The target is the bacterial protein "Bacteriocin-protection, YdeI or OmpD-Associated".

Target sequence: MPADLAGALALDPATAELWRGLTPLGRNEFVCWVEDAKKPETRQRRIRRTEEEMHEGKRRPCCWPGCKHRERTGR

Starting antibody Fv, numbered sequentially along each chain: VH: QVQLQESGGGLVNLGGSMTLSCVASGFTFNRARMSWVRQTPEKTLELVAAIRASGRDKYYPDTLKGRVTISRDNAKKTLYLQMSSLNFEDTALYYCARRDYGKPPGFYWGQGTTVTVSS VL: DIELTQSPPSLPVSLGDQVSISCRSSQSLEDDYGDLDLHWYLQKPGQSPKLVIYKASNRASGVPDRFSGSGSGTDFTLKISRVAAEDLGLYFCSQSMHEPTTFGSGTKLEIK

This is the structural model for those sequences.
């Protein structure tokens, strides 16, 4: 768990509750997605998007092919 | 209970411009992903635009880019759609919708507001 | 964009019939959890669409058990046993796996 993502999730109790409600795999996908960012601004956008997407009801990052912990057909 | 009330539709001339509004209640608007979906006279459903909670991330289909703008005012719980260079294919019933990906996934739809493009 | 091809476009029925509506996707709608991100809506005249089936086979709240859904990968079916009058209207499939959300062309369920 990266410190910047952990800090952002902890600022809002509703966001923290959504995070705890994810599966270990779902949490790992968001962590991997944040850590995959090359640029600081991309990383900060993905941290913000993690909060937004969980509040939308998503349990994994939208449309991201890149987590090495998962098999992806055609990706 | 989710409530979405669209307004601003009506008759508009070919090539004209129009702004649609949607007032929301019954949910935490500033956390919601919002969309405009239109239904053509042939009953085809199409996504027109989408916007994430902060208003920073917006989506438009390639065919509408450059003449459609989605925006939101979270303090007023209001969603907007600005359209310009209107053509006959834009004649449709325009729905304001909350997009949910959870339990169950789908759209919470408003009543719709009709836009009719005439010459 | 993901294309959803529905068939038939119109389905005339008698009350009490069993019917099937088909939706075919241009790409797989199976996510990494094995869920099928294909949903079915019913739009009655003068109303907005209402969710009937989500994730291929789950009935939405309040939907009677005469509705069932099935499918795999790219091919999906909505079945209605014993069609009732309140089931008449326009049915759409929709996918939520790939941005943007897209919809099938619709199937009108109507009395012969």
């Amino acid at each position: 768990m990266p410190a910047d993502l952990a800090g952002a999730l902890a600022l809002d109790p509703a966001t923290a509750e959504l995070w705890r409600g994810l599966t270990p795999l779902g949490r790992n996908e968001f962590v991997c997605w944040v850590e995959d960012a090359k640029k600081p601004e991309t990383r900060q956008r993905r941290i913000r998007r993690t909060e937004e997407e969980m509040h939308e009801g998503k349990r994994r990052p939208c449309c991201w092919p890149g987590c090495k912990h998962r098999e992806r057909t055609g990706r | 209970q989710v409530q979405l009330q669209e307004s601003g539709g009506g008759l508009v001339n070919l090539g004209g411009s129009m702004t649609l509004s949607c007032v929301a209640s019954g949910f935490t608007f500033n956390r919601a992903r919002m969309s405009w979906v239109r239904q053509t006279p042939e009953k085809t459903l199409e996504l027109v635009a989408a916007i994430r909670a902060s208003g920073r991330d917006k989506y438009y289909p390639d065919t509408l880019k450059g003449r459609v703008t989605i925006s939101r005012d979270n303090a007023k719980k209001t969603l907007y759609l600005q359209m310009s260079s209107l053509n006959f294919e834009d004649t449709a019933l325009y729905y304001c919708a909350r997009r949910d990906y959870g339990k169950p996934p789908g759209f919470y739809w408003g009543q719709g507001t009709t836009v009719t493009v005439s010459s | 964009d993901i294309e959803l091809t529905q068939s038939p476009p119109s389905l005339p029925v008698s009350l009490g019939d069993q019917v099937s509506i088909s939706c075919r996707s241009s790409q797989s709608l199976e996510d990494d959890y094995g869920d099928l991100d294909l949903h079915w809506y019913l739009q009655k005249p003068g109303q907005s669409p209402k969710l009937v089936i989500y994730k291929a086979s789950n009935r939405a709240s309040g939907v009677p058990d005469r509705f069932s859904g099935s499918g795999s990968g790219t091919d999906f079916t909505l079945k209605i046993s014993r069609v009732a009058a309140e089931d008449l209207g326009l049915y759409f499939c929709s996918q939520s796996m790939h941005e943007p959300t897209t919809f099938g062309s619709g199937t009108k369920l109507e009395i012969k």

Nothing here is measured in a lab: the structures are computed, and each effect is judged from the predicted interface.

## Variant 1: CDR-H2 and L1

What do heavy p.Arg56Tyr and light p.Tyr33Phe do to the starting design?

Prediction: The pair is computed to be favorable and becomes the reference. Heavy Tyr56 rests against target Arg48 as the arginine did, but without a like charge, which plausibly relieves repulsion. Light Phe33 stays against target Arg60 and trades Leu25 for Arg59. Elsewhere, heavy Arg31 loses its salt bridge to target Glu51.

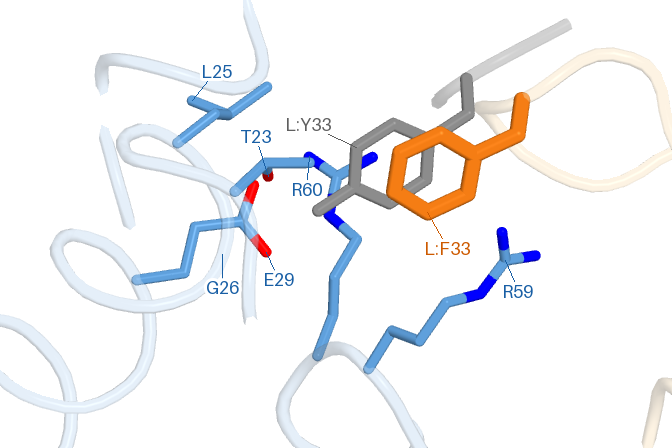
Light p.Tyr33Phe, old side chain gray and new orange, with target residues including Leu25, Arg59 and Arg60 in blue. Only one of the repeated predictions is pictured each time, with dashes for its possible hydrogen bonds; some don't hold up in repeat predictions, and the text doesn't count them.

## Variant 2: CDR-H3 and L3

How does heavy p.Tyr101His fare with light p.Glu99Asp?

Prediction: Predicted binding is weaker than the reference's. The binder shifts, and heavy His101 makes its backbone hydrogen bond with target His55 instead of Glu56, leaving Lys58 behind. The shorter light Asp99 also loses the glutamate's salt bridge to target Lys58.

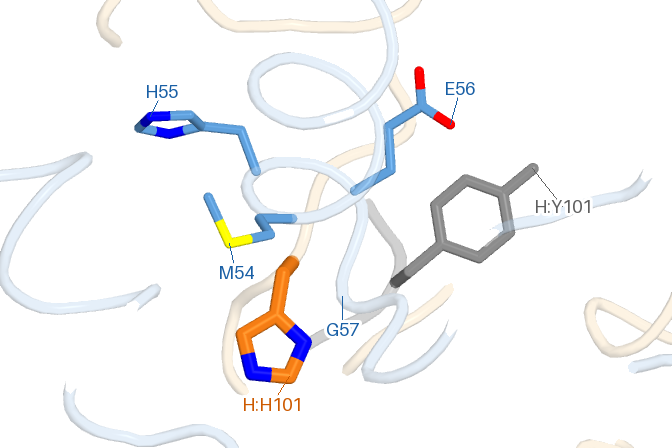
Heavy p.Tyr101His near target His55, Glu56 and Gly57, with the old binder overlaid on the new pose.

## Variant 3: Within CDR-H3

What happens with heavy p.Asp100Ser and p.Gly102Phe?

Prediction: These changes are expected to enhance affinity, and both enter the reference. Where glycine only grazed the target, heavy Phe102 lies against Leu18, His55, Glu56 and Gly57, probably burying nonpolar surface. Heavy Ser100, like the aspartate, hardly meets target Glu56, though removing a negative charge near it may help. Heavy Arg31 regains its salt bridge to target Glu51.

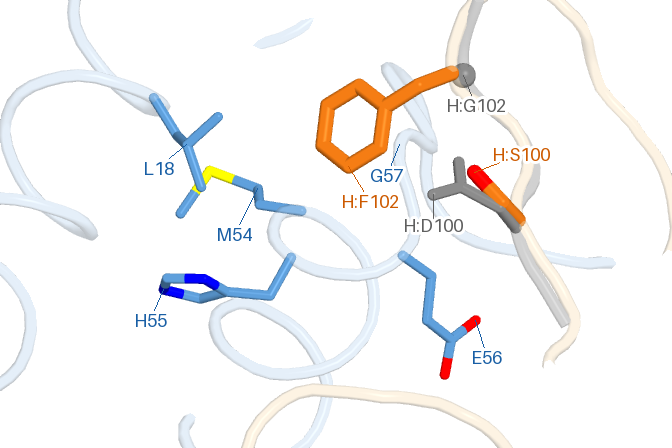
Heavy p.Gly102Phe and p.Asp100Ser beside target Leu18 and Met54 through Gly57.

## Variant 4: CDR-H1, H2 and L1

What if heavy p.Arg31Tyr accompanies the reversions heavy p.Tyr56Arg and light p.Phe33Tyr?

Prediction: The predicted effect is strongly negative. No reliable pose emerges, so the new contacts are unknown. In the reference, heavy Arg31 forms salt bridges with target Asp12 and Glu51 and a hydrogen bond with Thr15. Tyrosine cannot supply that charge, but the reversions may also contribute.

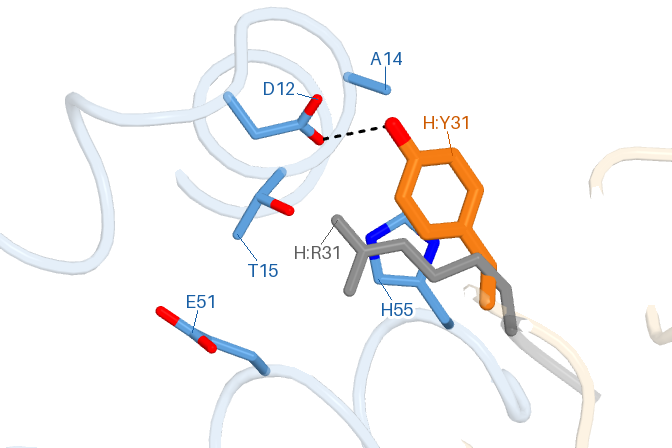
Heavy p.Arg31Tyr with target Asp12, Thr15, Glu51 and His55.

## Variant 5: CDR-H1, H3 and L1

Where do heavy p.Arg33His, heavy p.Tyr101Phe and light p.Asp32Arg lead?

Prediction: Together they are predicted to weaken binding greatly. Heavy His33 loses the salt bridge to target Glu56, and heavy Phe101 lacks the backbone hydrogen bond to it. The charge reversal at light 32 swaps a salt bridge with target Arg70 for one with Glu29, and puts positive charge near Arg60. In the shifted pose, heavy Phe102 leaves target Leu18 and His55.

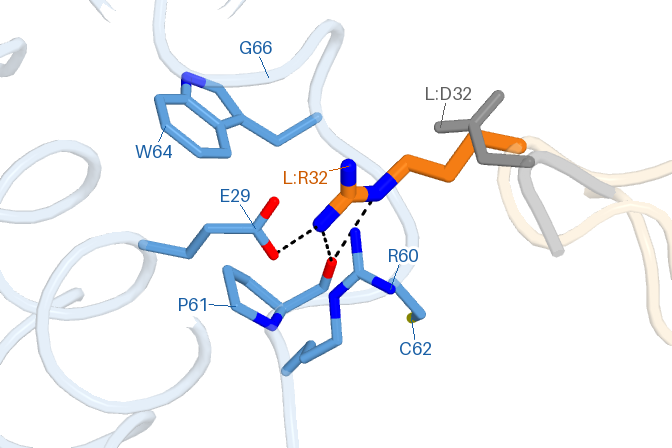
Light p.Asp32Arg near target Glu29, Arg60, Pro61 and Trp64, with the old binder overlaid on the new pose.

## Variant 6: CDR-H3 and L1

What about heavy p.Tyr101Phe and p.Phe102Ile with light p.Asp32Asn?

Prediction: Predicted binding is much weaker. Heavy Phe101 preserves the tyrosine's contacts, so the other changes are likelier causes. Heavy Ile102 reaches only target Gly57, a fraction of the patch the ring covered. Neutral light Asn32 hydrogen-bonds to target Arg60 but gives up the salt bridge with Arg70.

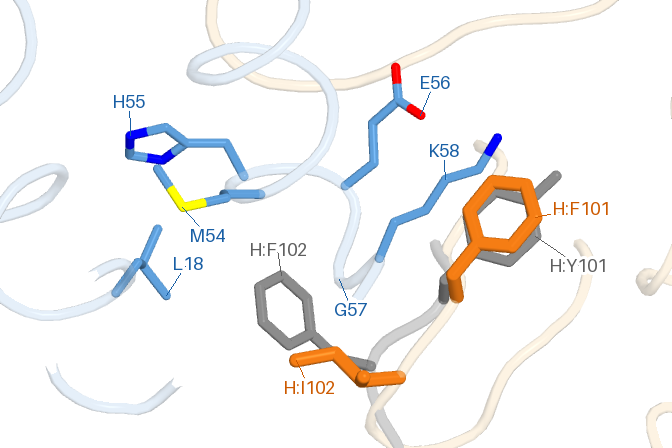
Heavy p.Tyr101Phe and p.Phe102Ile with target Leu18 and Met54 through Lys58.

## Variant 7: CDR-H1 and H3

How do heavy p.Arg31Lys, p.Ser100Arg and p.Tyr101Ala compare with the reference?

Prediction: The set is computed to be unfavorable. Heavy Lys31 keeps the salt bridge to target Glu51, but not the one to Asp12 or the hydrogen bond to Thr15. Heavy Ala101 loses the backbone bond to target Glu56 and the contacts with Gly57 and Lys58. Heavy Arg100 only skims the surface, and the binder moves.

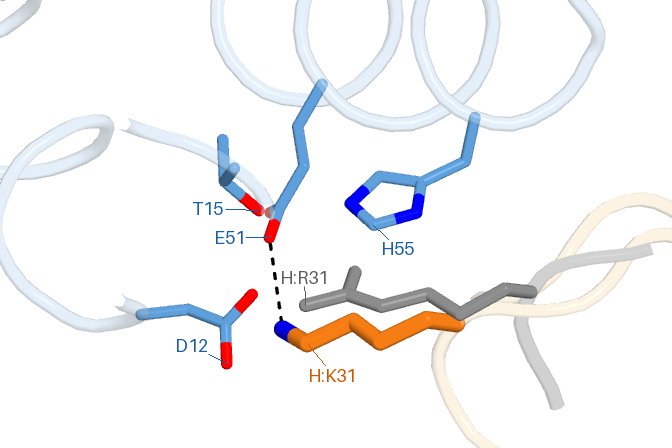
Heavy p.Arg31Lys beside target Asp12, Thr15, Glu51 and His55.

## Variant 8: Heavy 31 and 100

What follows from heavy p.Arg31Ser plus p.Ser100Arg?

Prediction: This is expected to reduce affinity sharply, and the binder cannot be placed with confidence. Variant 7 also carries heavy Arg100 yet retains a pose, which suggests that the trouble lies in a short, neutral heavy Ser31 where the target presents Asp12 and Glu51.

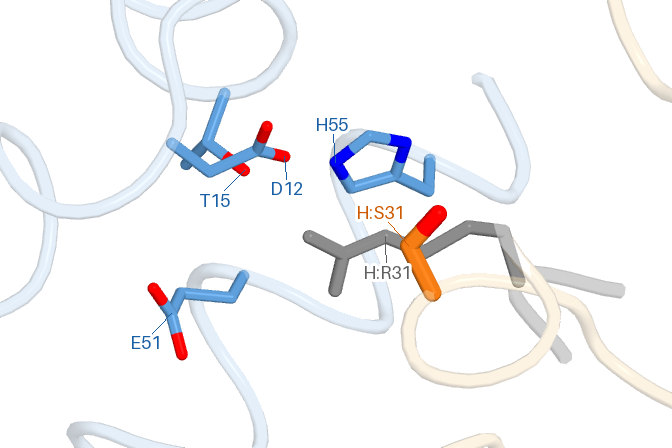
Heavy p.Arg31Ser with target Asp12, Thr15, Glu51 and His55.

## Variant 9: Across the heavy loops

What is the effect of heavy p.Arg31Glu, p.Asp57Gln and p.Tyr101His?

Prediction: The predicted effect is strongly negative, with no trustworthy pose to inspect. Heavy Glu31 would presumably repel target Asp12 and Glu51, while neutral heavy Gln57 cannot reproduce the aspartate's salt bridges to target Arg48 and Arg49. The share owed to heavy His101 is unknown.

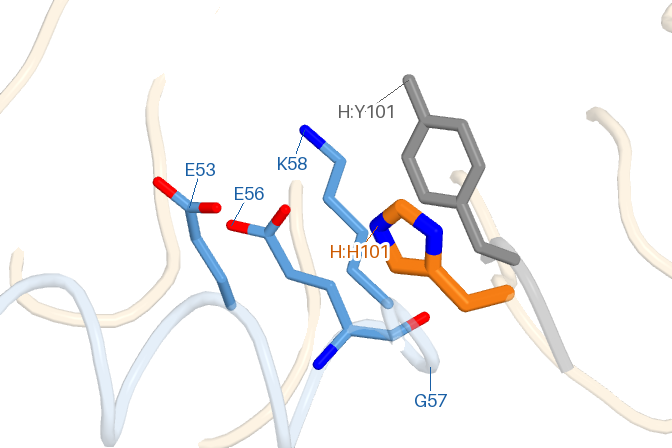
Heavy p.Tyr101His near target Glu56, Gly57 and Lys58, with the variant overlaid on the reference pose.

## Variant 10: Heavy 102 and light 99

How does heavy p.Phe102Ile combine with light p.Glu99Asp?

Prediction: The combination is computed to be highly unfavorable. Heavy Ile102 again keeps only target Gly57, perhaps because a branched chain cannot lie flat as a ring does. Light 99, marginal in this reference, now makes no lasting contact. The pose shifts, and heavy Arg33 loses its salt bridge to target Glu56.

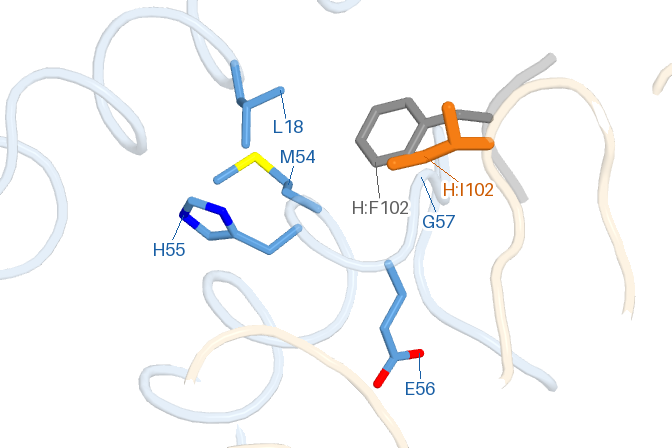
Heavy p.Phe102Ile beside target Leu18 and Met54 through Gly57.

## Variant 11: Within CDR-H2

What do the neighbors heavy p.Arg52Tyr and p.Ala53His do?

Prediction: They are predicted to weaken binding greatly. Heavy Tyr52 avoids the arginine's like-charge encounters with target Arg49 and Lys58, but forfeits its salt bridge to Glu56. Heavy His53 gains a hydrogen bond to target Glu51, while heavy Arg31 loses its bond to target Thr15 and heavy Phe102 leaves target Leu18. The gains apparently fall short of the losses.

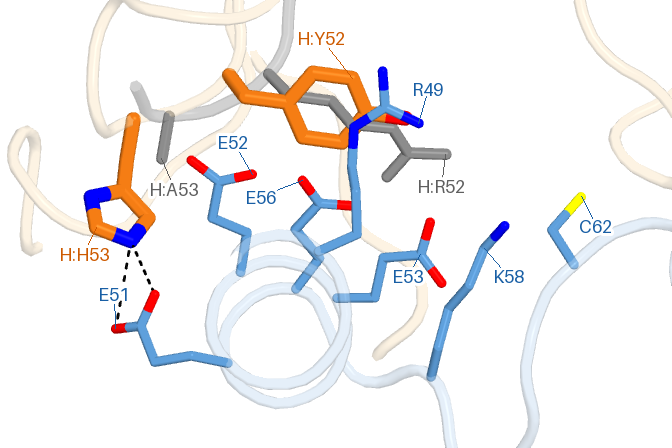
Heavy p.Arg52Tyr and p.Ala53His among target Arg49, Glu51, Glu52 and Glu56.

## Variant 12: Leucine at heavy 102

What happens with heavy p.Phe102Leu and light p.Phe33Tyr?

Prediction: Predicted binding is far weaker. Light Tyr33 still leans on target Arg60, but heavy Leu102 retains only target Gly57, suggesting that hydrophobicity alone is not enough here. Heavy Arg31 also loses its hydrogen bond to target Thr15, and heavy Arg33 its salt bridge to target Glu56.

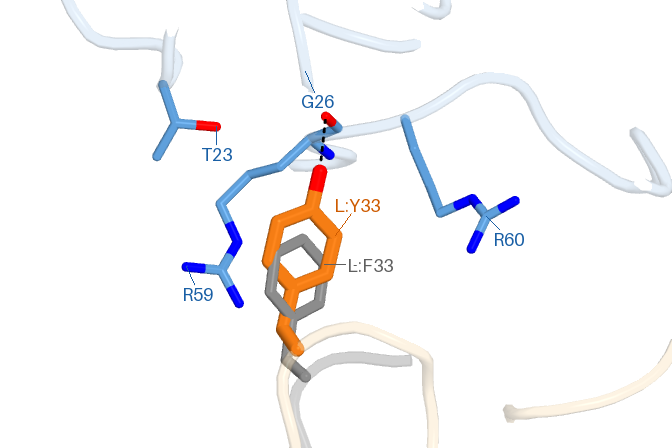
Light p.Phe33Tyr with target Thr23, Gly26, Arg59 and Arg60.

## Variant 13: Glycine at heavy 102

And if light p.Phe33Tyr comes with heavy p.Phe102Gly instead?

Prediction: This pair is expected to reduce affinity. Light Tyr33 adds a hydrogen bond to target Thr23, but heavy Gly102 merely brushes target Glu56 and Gly57. The loss is smaller than in variant 12, which differs only at heavy 102. An ill-fitting side chain may therefore disturb neighboring contacts more than an absent one.

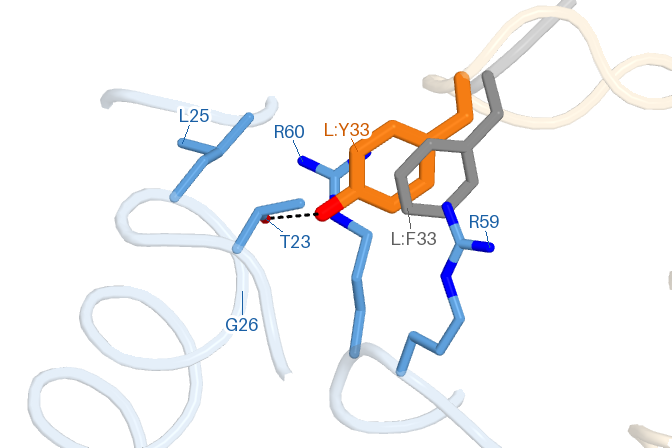
Light p.Phe33Tyr near target Thr23, Leu25, Arg59 and Arg60.

## Variant 14: Heavy 101, light 30 and 31

What comes of heavy p.Tyr101Phe with light p.Glu30Asp and p.Asp31Glu?

Prediction: Predicted binding is essentially unchanged, and the reference stays. Heavy Phe101 keeps the backbone hydrogen bond to target Glu56 and sits against Glu56, Gly57 and Lys58, so the hydroxyl appears dispensable. Neither light position steadily engages the target, before or after.

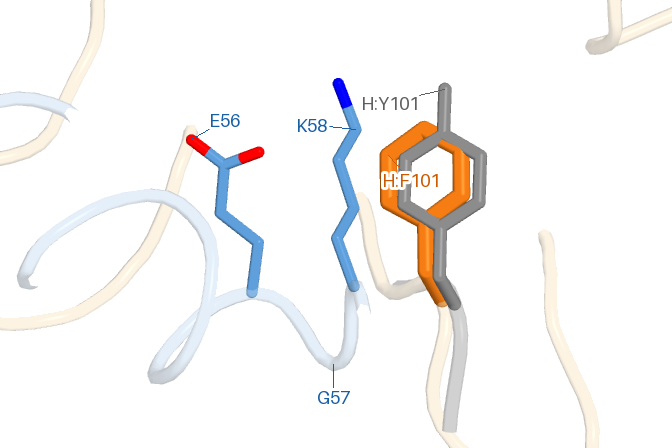
Heavy p.Tyr101Phe beside target Glu56, Gly57 and Lys58.

## Variant 15: Within CDR-H1

How do heavy p.Arg31Thr and p.Arg33Trp fare?

Prediction: They are computed to be highly unfavorable, and the binder's placement is uncertain. In the reference, these arginines pair with target Asp12, Glu51 and Glu56. Neither replacement is charged, a likely reason for the loss, though their effects cannot be separated.

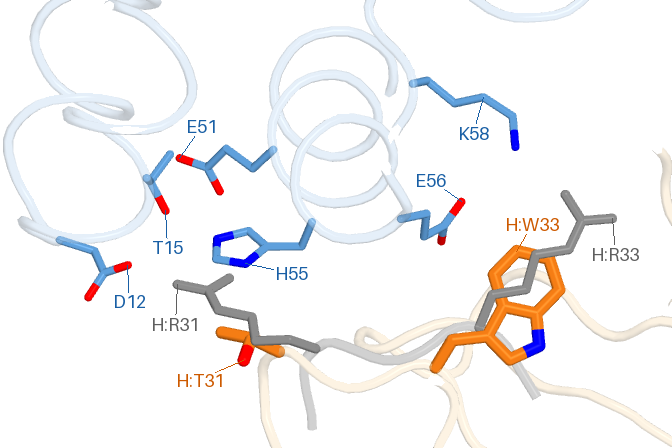
Heavy p.Arg31Thr and p.Arg33Trp with target Asp12, Glu51, His55 and Glu56.

## Variant 16: CDR-L1 and L3

What about light p.Phe33Lys, p.Asp35Glu and p.Pro100Leu?

Prediction: The trio is predicted to strengthen binding and becomes the reference. The contacts do not explain why. Light Lys33 lies against target Arg60 as the ring did, now with a like charge, and light 35 and 100 have no stable target contact in either design.

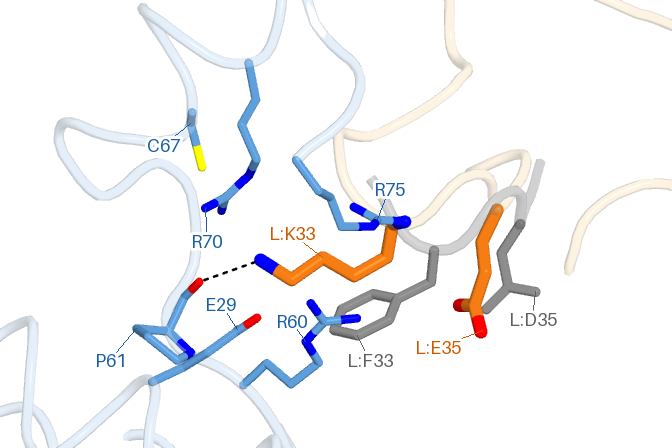
Light p.Phe33Lys and p.Asp35Glu with target Glu29, Arg60 and Arg70, the old binder overlaid on the new pose.

## Variant 17: Heavy 99 and 105, light 97

What results from heavy p.Arg99Phe, heavy p.Pro105Ala and light p.Met97Leu?

Prediction: The predicted effect is negative, so the reference stands. Neither heavy position holds a target contact, and light Leu97 only grazes target Cys62 and Cys63. The cause may be indirect, through loop shape, since heavy Arg31 loses its salt bridge to target Glu51.

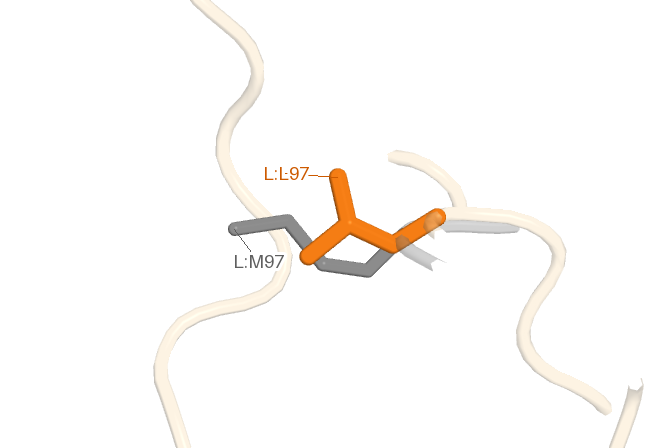
Light p.Met97Leu, with no target residue close enough to draw.

## What the predictions favor

The best design is variant 16, with predicted binding much stronger than the start's and a confidently modelled interface. It carries heavy p.Arg56Tyr, p.Asp100Ser and p.Gly102Phe, and light p.Tyr33Lys, p.Asp35Glu and p.Pro100Leu.

Final sequence: VH: QVQLQESGGGLVNLGGSMTLSCVASGFTFNRARMSWVRQTPEKTLELVAAIRASGYDKYYPDTLKGRVTISRDNAKKTLYLQMSSLNFEDTALYYCARRSYFKPPGFYWGQGTTVTVSS VL: DIELTQSPPSLPVSLGDQVSISCRSSQSLEDDKGELDLHWYLQKPGQSPKLVIYKASNRASGVPDRFSGSGSGTDFTLKISRVAAEDLGLYFCSQSMHELTTFGSGTKLEIK

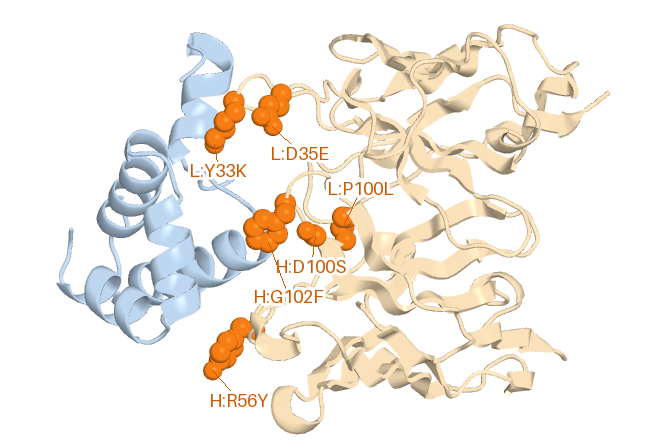
The final complex, target pale blue and binder pale orange, with side chains that differ from the start as orange spheres.

Because the changes come in groups, preferences at single positions are inferences. The predictions favor positive charge facing the target's acidic residues: heavy Arg31 at target Asp12 and Glu51, and heavy Arg33 and Arg52 at target Glu56. Every variant without a positive residue at heavy 31 lacks a reliable pose.

They also favor aromatic rings in CDR-H3, where a target helix gives way to a loop. Tyrosine or phenylalanine suits heavy 101, along target Glu56 to Lys58, and phenylalanine at heavy 102 reaches target Leu18 and His55. Around this core, heavy Ser54 hydrogen-bonds to target Glu52, neutral heavy Tyr56 and acidic heavy Asp57 meet target Arg48, and light Asp32 and Glu99 pair with target Arg70 and Arg49, respectively. Light 33 accepts phenylalanine or lysine against target Arg60.

The predictions argue against removing the interface arginines at heavy 31, 33 and 52, placing histidine or alanine at heavy 101, or exchanging the ring at heavy 102 for glycine or, especially, a branched aliphatic chain. More tentatively, they disfavor losing the negative charge at heavy 57 or light 32, and shortening light Glu99.